# Designing a nanobody against RNA polymerase subunit sigma-70

The target is RNA polymerase subunit sigma-70 from the PVC group.

Target sequence: MSQADDSQTDLELIALINDGDQYAFTTLYNRYKDWVVGLAYRFTGHHDDALDVMQETFSYLVRKFPGFELTAQMTTFLYPAVRNLSIAARKKRQRATSGEENFDLFAESEAGGDPDRDEFASLLKSLSDNHREILLMRFVDDMTQPEISEALDLPLGTVKSRLHHAVQAVKNSPAAMKLMDQG

Starting nanobody, numbered sequentially along the chain: QVQLQESGGGLVQAGGSLRLSCAVSGSLFSLYTFGWYRQAPGKQREFVASIDDEDDTKYRDSVKGRFTISRDNAKNTVYLQMNSLKPEDTAVYYCNAWEILEDKPISFKQYWGQGTQVTVSS

Predicted structure:
């Protein structure tokens, strides 16, 4: 078995995969799988759907080889694939649930019993979709403004202004004022 | 098991052309992604071209416009047409197959040919 490990950069792993190192792909997969599942869950709200999106995302990635050239950060490359696959999964579930109840799974997976998480989720829901997405990309996914610009195919200036307005919307929200009153 | 056998290599003058063939045995030829790699003396093996199961192709920048990868599902054969050859194209050329394994987690398996020598004289 290959001894590729987490000390190698994404570009080094990709070069190994392109040269036929079968186990370098496993290392790359393990590096990003939890981020992909978490991101897919943010879009789908459903753990089983998030796992399916993760499988599809890595199926998409493996099909880029051989000959794959990574020209951005791996998260920048993967983000739109996860987003698009997650939206498709959510639309499929919405059509299916119009005729079926799946209440226990929704309630259990969304209500974690953590009041601070519930308040944070409520704060995010108070934002427009564009503001919520860009805040999560910047502060949860640790993406830089240029990386966000590339992932969303937006001019850098648009990213900068949207992030500014998203931060202002958070500062001015009723949920943020409630959190500021906590002692 | 997939087995691959390259042929068509040889000696050619700069500016000339060669067509490499890769005969592929085994089932499911139409589902694999195929690639060509090359290794010059004293250098690491490098990617040249690939073709996936939907006929989408990729090329190393130094060969774009000069090399063409193709596949013939009826003959179970992959080709590399090499035009406008240069001395720096001199190498052993390897055919490669990628089998995507739809496991959880997803993975792949590779199969390699034995290689064919291409020598481009100036």
């Amino acid at each position: 078995m290959s001894q590729a490990d987490d000390s190698q950069t994404d570009l080094e792993l990709i070069a190994l995969i392109n040269d036929g190192d079968q186990y370098a792909f496993t290392t790359l997969y393990n590096r990003y799988k939890d981020w992909v599942v978490g991101l897919a869950y943010r879009f789908t709200g459903h753990h089983d759907d998030a796992l399916d999106v993760m499988q599809e995302t890595f199926s998409y990635l493996v099909r880029k080889f051989p000959g794959f050239e990574l020209t951005a950060q791996m998260t920048t490359f993967l983000y739109p694939a996860v987003r698009n696959l997650s939206i498709a999964a959510r639309k499929k579930r919405q059509r299916a649930t119009s005729g079926e109840e799946n209440f226990d799974l929704f309630a259990e997976s969304e209500a974690g019993g953590d009041p601070d998480r519930d308040e944070f989720a409520s704060l995010l829901k108070s934002l427009s979709d564009n503001h919520r997405e860009i805040l999560l990309m910047r502060f949860v996914d640790d993406m830089t403004q240029p990386e966000i610009s590339e992932a969303l195919d937006l001019p850098l200036g648009t990213v900068k202004s949207r992030l500014h307005h998203a931060v202002q919307a958070v500062k001015n929200s009723p949920a943020a004022m409630k959190l500021m009153d906590q002692g | 098991q997939v087995q691959l056998q390259e042929s068509g290599g040889g000696l050619v003058q700069a500016g000339g052309s060669l067509r490499l063939s890769c005969a592929v045995s085994g089932s499911l030829f139409s589902l694999y992604t195929f690639g060509w790699y090359r290794q010059a003396p004293g250098k690491q093996r490098e990617f040249v071209a690939s073709i996936d199961d939907e006929d989408d192709t990729k090329y190393r920048d130094s060969v774009k416009g000069r090399f063409t990868i193709s596949r013939d599902n009826a003959k179970n054969t992959v080709y590399l047409q090499m035009n406008s050859l240069k001395p720096e194209d001199t190498a052993v050329y390897y055919c490669n197959a990628w089998e995507i394994l739809e496991d959880k987690p997803i993975s792949f398996k590779q199969y390699w040919g034995q290689g064919t020598q291409v020598t481009v004289s100036s």

All structures and binding effects described here are computed predictions, not laboratory measurements.

## The middle of CDR3, and CDR1

The first variant, E102V+D103G+P105L, is predicted to impair binding severely. In the starting binder, E102 forms a salt bridge with target R63, the D103 backbone hydrogen-bonds to target Q55, and P105 rests against target Y29. The variant cannot be placed reliably on the target. Adding a glycine while removing a proline may loosen the loop, but that cannot be separated from the loss of the charges.

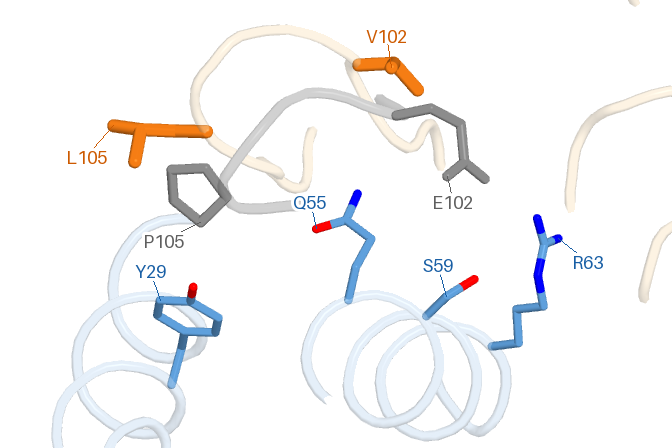
E102V and P105L laid onto the earlier pose near target Y29, Q55, S59 and R63, with old side chains gray, new ones orange and target residues blue. Here and below, any dashes link polar atoms that lie close in one sampled model; the description keeps to bonds found in a majority of the models.

Y32N, in CDR1, gives a predicted gain and becomes the current lead. Neither tyrosine nor asparagine makes a lasting contact with the target here, so the contacts do not explain the result.

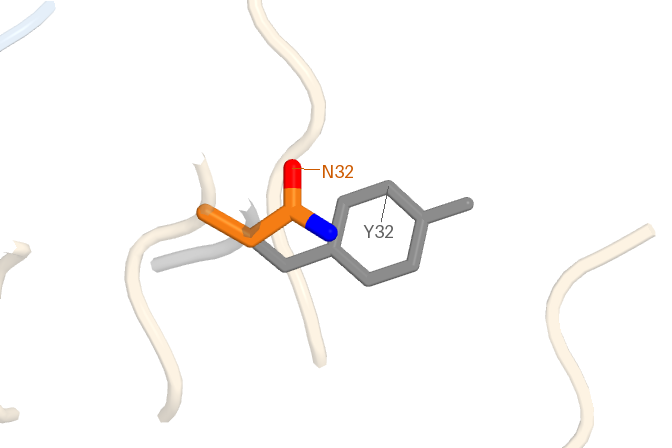
Y32N, with no target residue close enough to be drawn.

I106T brings a large predicted loss. In the current lead, this CDR3 isoleucine sits among target F25, Q55, F58 and S59. Threonine touches target Y29 instead, and binder D103 loses its backbone hydrogen bond to target Q55. A smaller, more polar side chain probably suits this partly aromatic patch poorly.

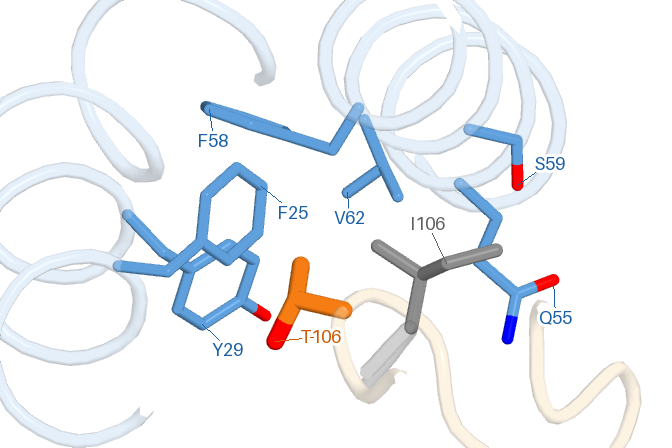
I106T with target F25, Y29, Q55, F58 and S59.

## CDR2 at target P66, and CDR3 along the helices

S50T+E102L is predicted to impair binding strongly. Binder S50, in CDR2, lies against target P66 and hydrogen-bonds to its backbone, whereas threonine keeps only the packing. Binder E102 has a hydrogen bond to target S59 and the salt bridge to R63, while leucine merely grazes target Q55 and S59. Elsewhere, binder T33 and K58 stop packing against target P66 and G67, respectively, and binder F108 loses its backbone hydrogen bond to target Q22.

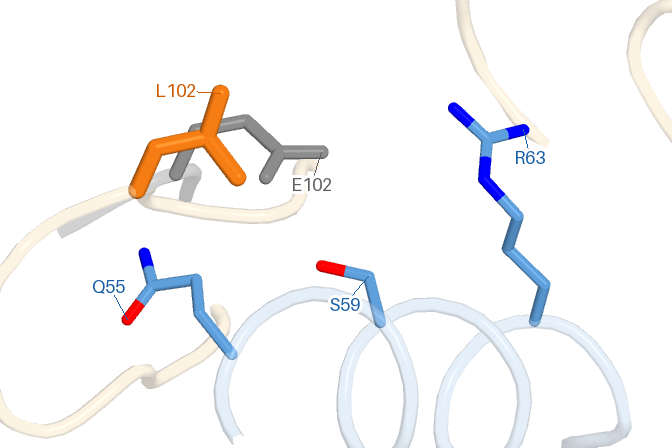
E102L with target Q55, S59 and R63.

S50T alone gives a predicted loss, milder than that of the pair. Again the hydrogen bond to target P66 disappears, along with the contact between binder T33 and that proline. Threonine still has a hydroxyl, so its extra methyl group may prevent the geometry that serine achieves. The comparison also suggests that E102L adds a cost of its own in the pair.

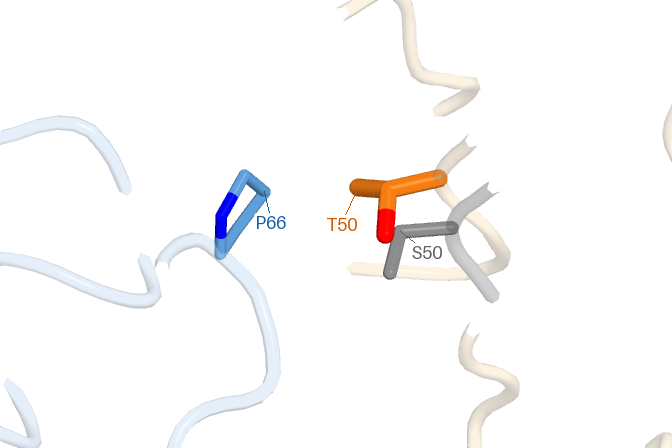
S50T beside target P66.

E102I+S107W+F108W is predicted to improve binding, and all three substitutions join Y32N in the current lead. I102 trades the glutamate's polar bonds for packing against target S59 and V62. Where S107 has no stable contact, W107 lies against target F25 and Y29, hydrogen-bonds to T26 and makes a backbone hydrogen bond to Q22. W108 keeps the phenylalanine's contacts with target Q22, F25 and V62 and extends to I17, G20 and D21.

The surrounding contacts shift too. Binder K104 takes over target Y29 from binder P105, binder W98 leaves target I17, and binder D103 loses its bond to target Q55. Binder D61 also comes near the like-charged target E69. Broader coverage of nonpolar helix surface plausibly outweighs these costs, though no single substitution can take the credit.

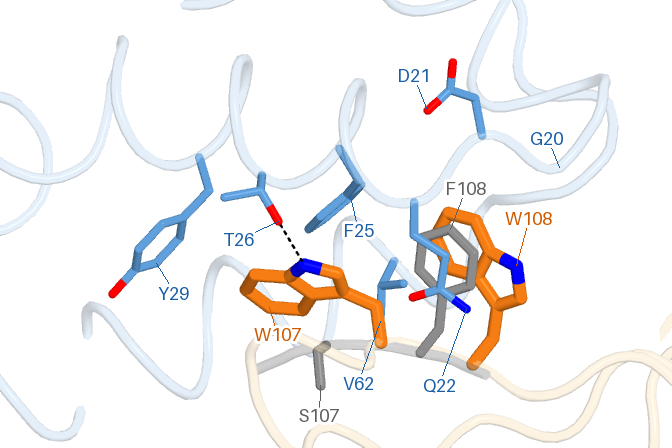
S107W and F108W with target G20, D21, Q22, F25, T26, Y29 and V62.

With S50T+P105S, the predicted loss is large. T50 once more lacks the hydrogen bond to target P66, while binder position 105 only skims the target as either proline or serine. Binder I102 loses target V62 and binder K104 loses target Y29, and a new salt bridge from binder D53 to target R63 does not compensate. The proline may help by holding CDR3 in shape, although it is not tested alone.

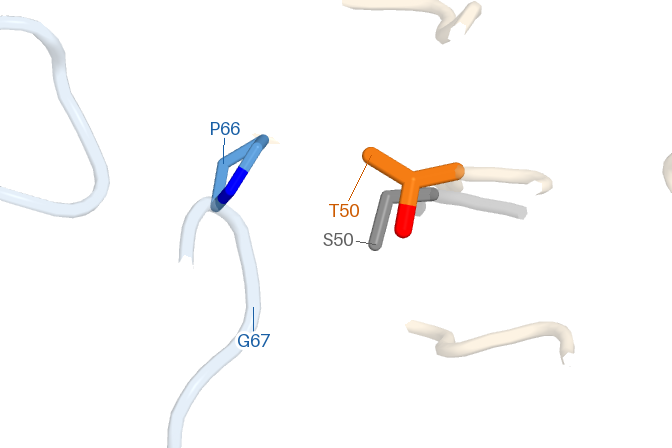
S50T with target P66 and G67.

## Binder position 58 and the CDR3 contacts

K58D+I102S+W107H is predicted to weaken binding sharply. In the current lead, K58 of CDR2 hydrogen-bonds to the backbone of target K64 and lies against G67, while binder I102 and W107 cover the helices. No reliable bound arrangement emerges for the variant. It reverses a charge and shrinks two hydrophobic side chains, and any of these changes could contribute.

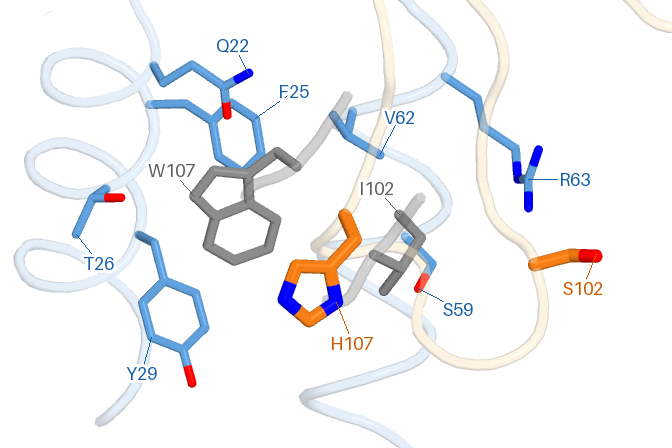
W107H and I102S laid onto the earlier pose, with target Q22, F25, T26, Y29, S59 and V62.

For K58M+I102V, the result is a predicted loss. Methionine still touches target G67 but has no side-chain donor for the backbone of target K64. Valine, one carbon smaller than isoleucine, only brushes target S59, V62 and R63. Both substitutions look conservative, yet each gives up an interaction, and either could account for the loss.

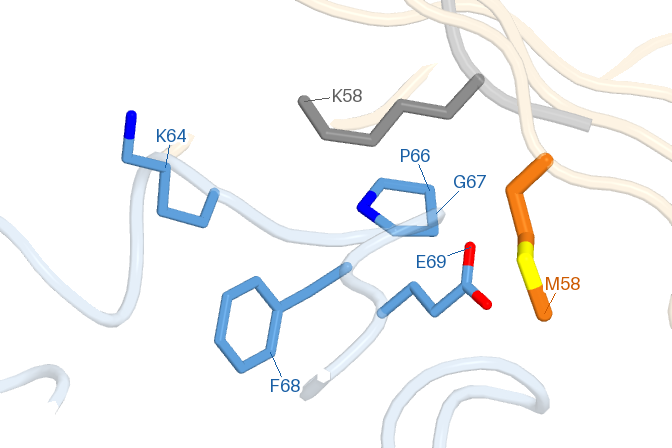
K58M with target K64, P66, G67, F68 and E69.

W107L+W108K produces a large predicted loss. The two tryptophans span target residues from I17 to Y29, plus V62, and without them the binder has no dependable placement. A likely reason is that leucine offers less surface, while lysine brings a charge to the nonpolar patch of target I17, F25 and V62.

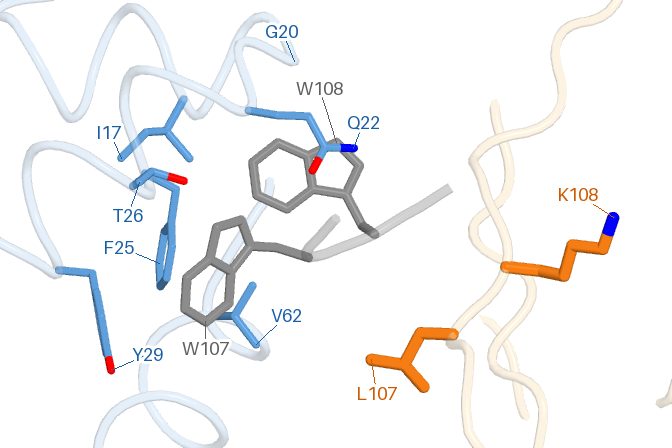
W107L and W108K laid onto the earlier pose, with target I17, G20, Q22, F25, T26, Y29 and V62.

K58H+K104P is predicted to improve binding, and both substitutions are carried into the current lead. H58 stays against target G67 and hydrogen-bonds to its backbone, replacing the lysine's bond to target K64. P104 gives up both packing and a hydrogen bond with target Y29 and finds no regular partner. Histidine may fit the target loop better, or proline may stiffen CDR3 usefully, but the pair cannot distinguish these explanations.

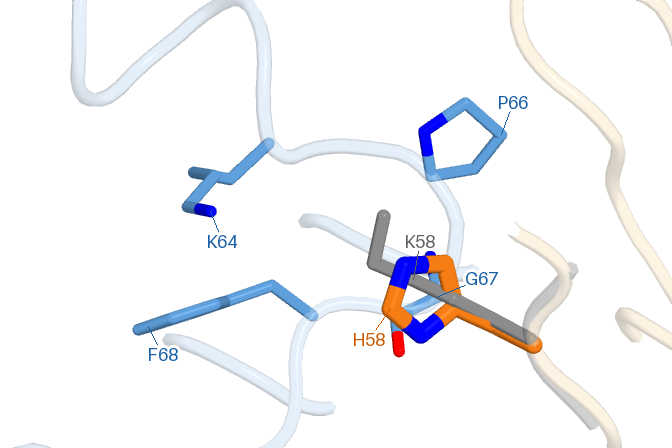
K58H with target K64, P66, G67 and F68.

## The surface from target G20 to P66

S50D+W98E leads to a large predicted loss. Binder S50 bonds to the backbone of target P66, and binder W98 fits against target G20, F65 and P66 while hydrogen-bonding to the F65 backbone. The variant's position on the target is too uncertain to read contacts from. Charged carboxylates cannot donate hydrogen bonds to backbone carbonyls and are costly to bury, which probably makes them a poor match here.

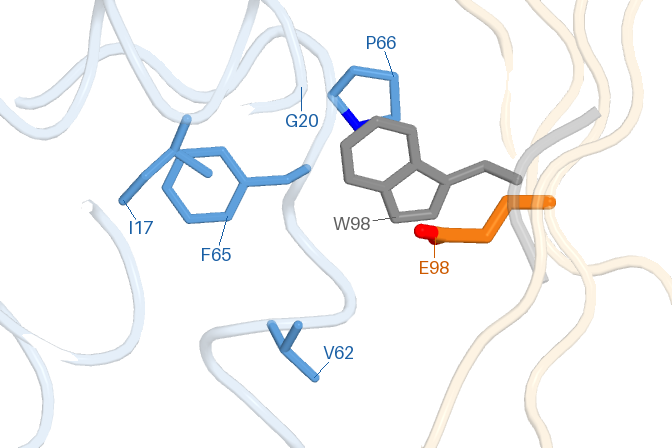
W98E laid onto the earlier pose, with target I17, G20, V62, F65 and P66.

W108Y is predicted to impair binding greatly. Tyrosine retains packing with target Q22, F25 and V62 and hydrogen-bonds to the D21 backbone, but no longer reaches I17 or G20. Binder positions 107 and 108 both lose their backbone hydrogen bonds to target Q22, and binder I102 leaves target V62. New contacts, such as binder W107 with target F58, do not make up for this. The single substitution suggests that the size and shape of tryptophan matter beyond its being aromatic.

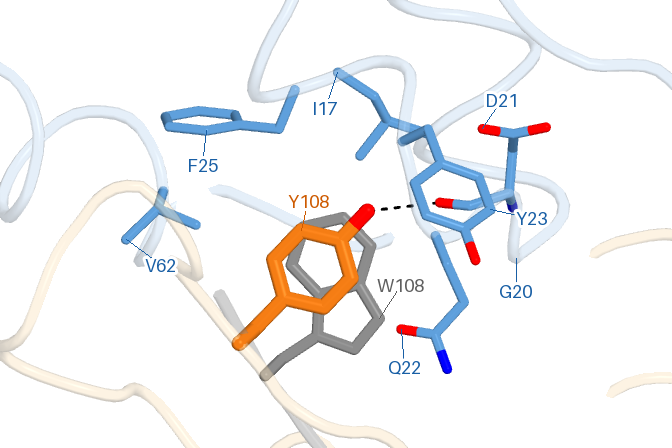
W108Y with target I17, G20, D21, Q22, F25 and V62.

## Aliphatic positions in CDR3, and CDR1

I100V leaves predicted binding about the same, so the current lead stays. Valine meets target V62 and R63 just as isoleucine does, suggesting that the extra carbon is dispensable. Nearby, binder W107 replaces W108 in touching target V62.

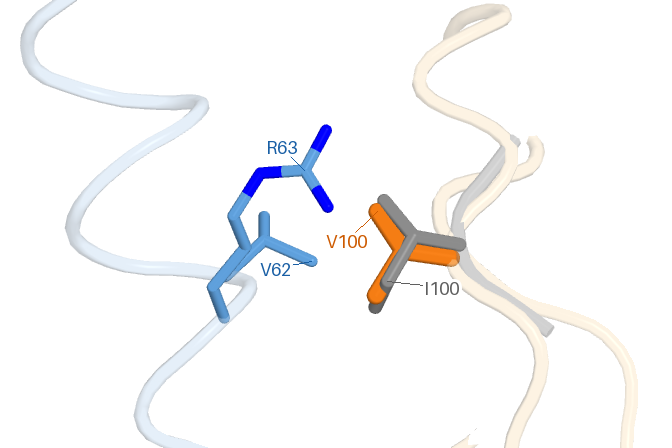
I100V beside target V62 and R63.

I100V+I106V is also predicted to be roughly neutral and is not kept. V100 holds the same contacts, target V62 again passes from binder W108 to W107, and binder W98 loses target G20. Binder position 106 now only grazes target Q22 with either side chain. It is much less engaged than when I106T was tried, so this tolerance may reflect the changed loop as well as valine's nonpolar character.

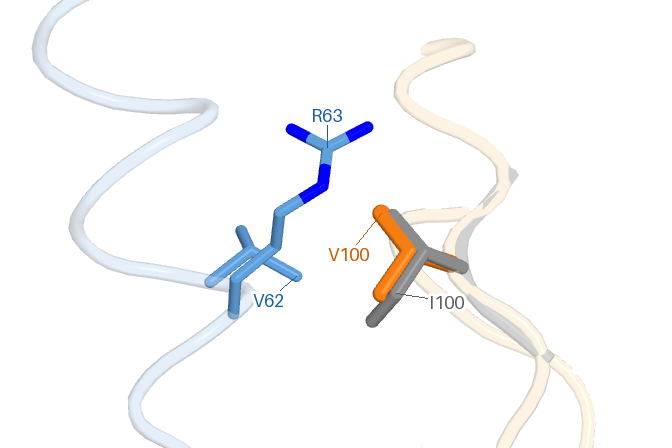
I100V in the paired variant, with target V62 and R63.

F34L, in CDR1, makes no appreciable difference to predicted binding and is not adopted. Neither side chain has a persistent target contact, which is consistent with that result.

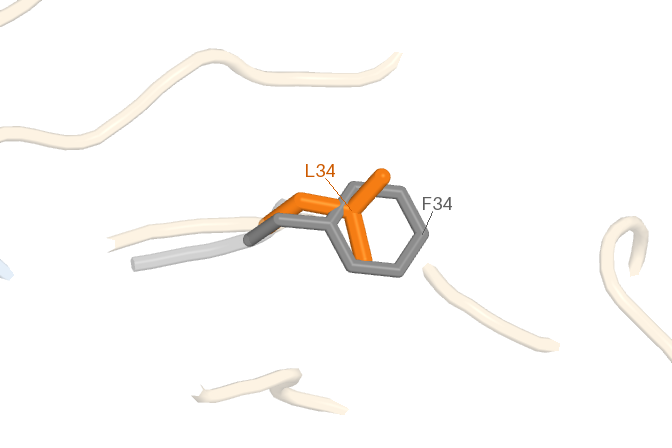
F34L, with no target residue near enough to be shown.

## The whole interface

The best design carries Y32N+K58H+E102I+K104P+S107W+F108W. It shows a large predicted gain over the starting nanobody, and its interface is modelled with confidence.

Final sequence: QVQLQESGGGLVQAGGSLRLSCAVSGSLFSLNTFGWYRQAPGKQREFVASIDDEDDTHYRDSVKGRFTISRDNAKNTVYLQMNSLKPEDTAVYYCNAWEILIDPPIWWKQYWGQGTQVTVSS

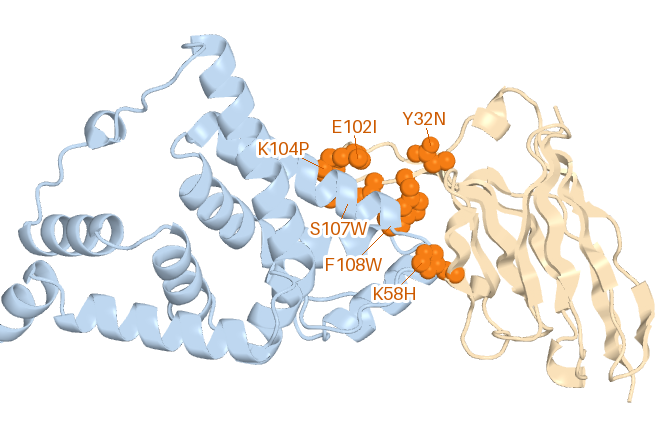
The final complex, with the target pale blue, the binder pale orange and side chains that differ from the start as orange spheres.

Against the target's helices, the predictions favor large aromatic side chains in CDR3. Binder W107 covers target F25, T26 and Y29, binder W108 reaches across target I17, G20, F25 and V62, and both make backbone hydrogen bonds to target Q22. Aliphatic residues cover the area around target S59, V62 and R63. Isoleucine or valine serves at binder position 100, while isoleucine is the best-supported choice at 102, a position only changed in combination.

At the target's F65 to G67 loop, the predictions favor close packing combined with hydrogen bonds to the backbone, supplied by binder W98, S50 and H58. The framework adds contacts from binder Y37 and F47 and a salt bridge from binder K64 to target E69, though none of these positions is varied. Binder N32 and P104 belong to the favored design without steadily touching the target.

The predictions argue against threonine at binder position 50 and tyrosine in place of W108. They also disfavor combinations that put charges at 50, 98 or 108, place aspartate at 58, or remove P105. Where a binder side chain covers the target's nonpolar surface, a smaller, more polar replacement is expected to cost binding.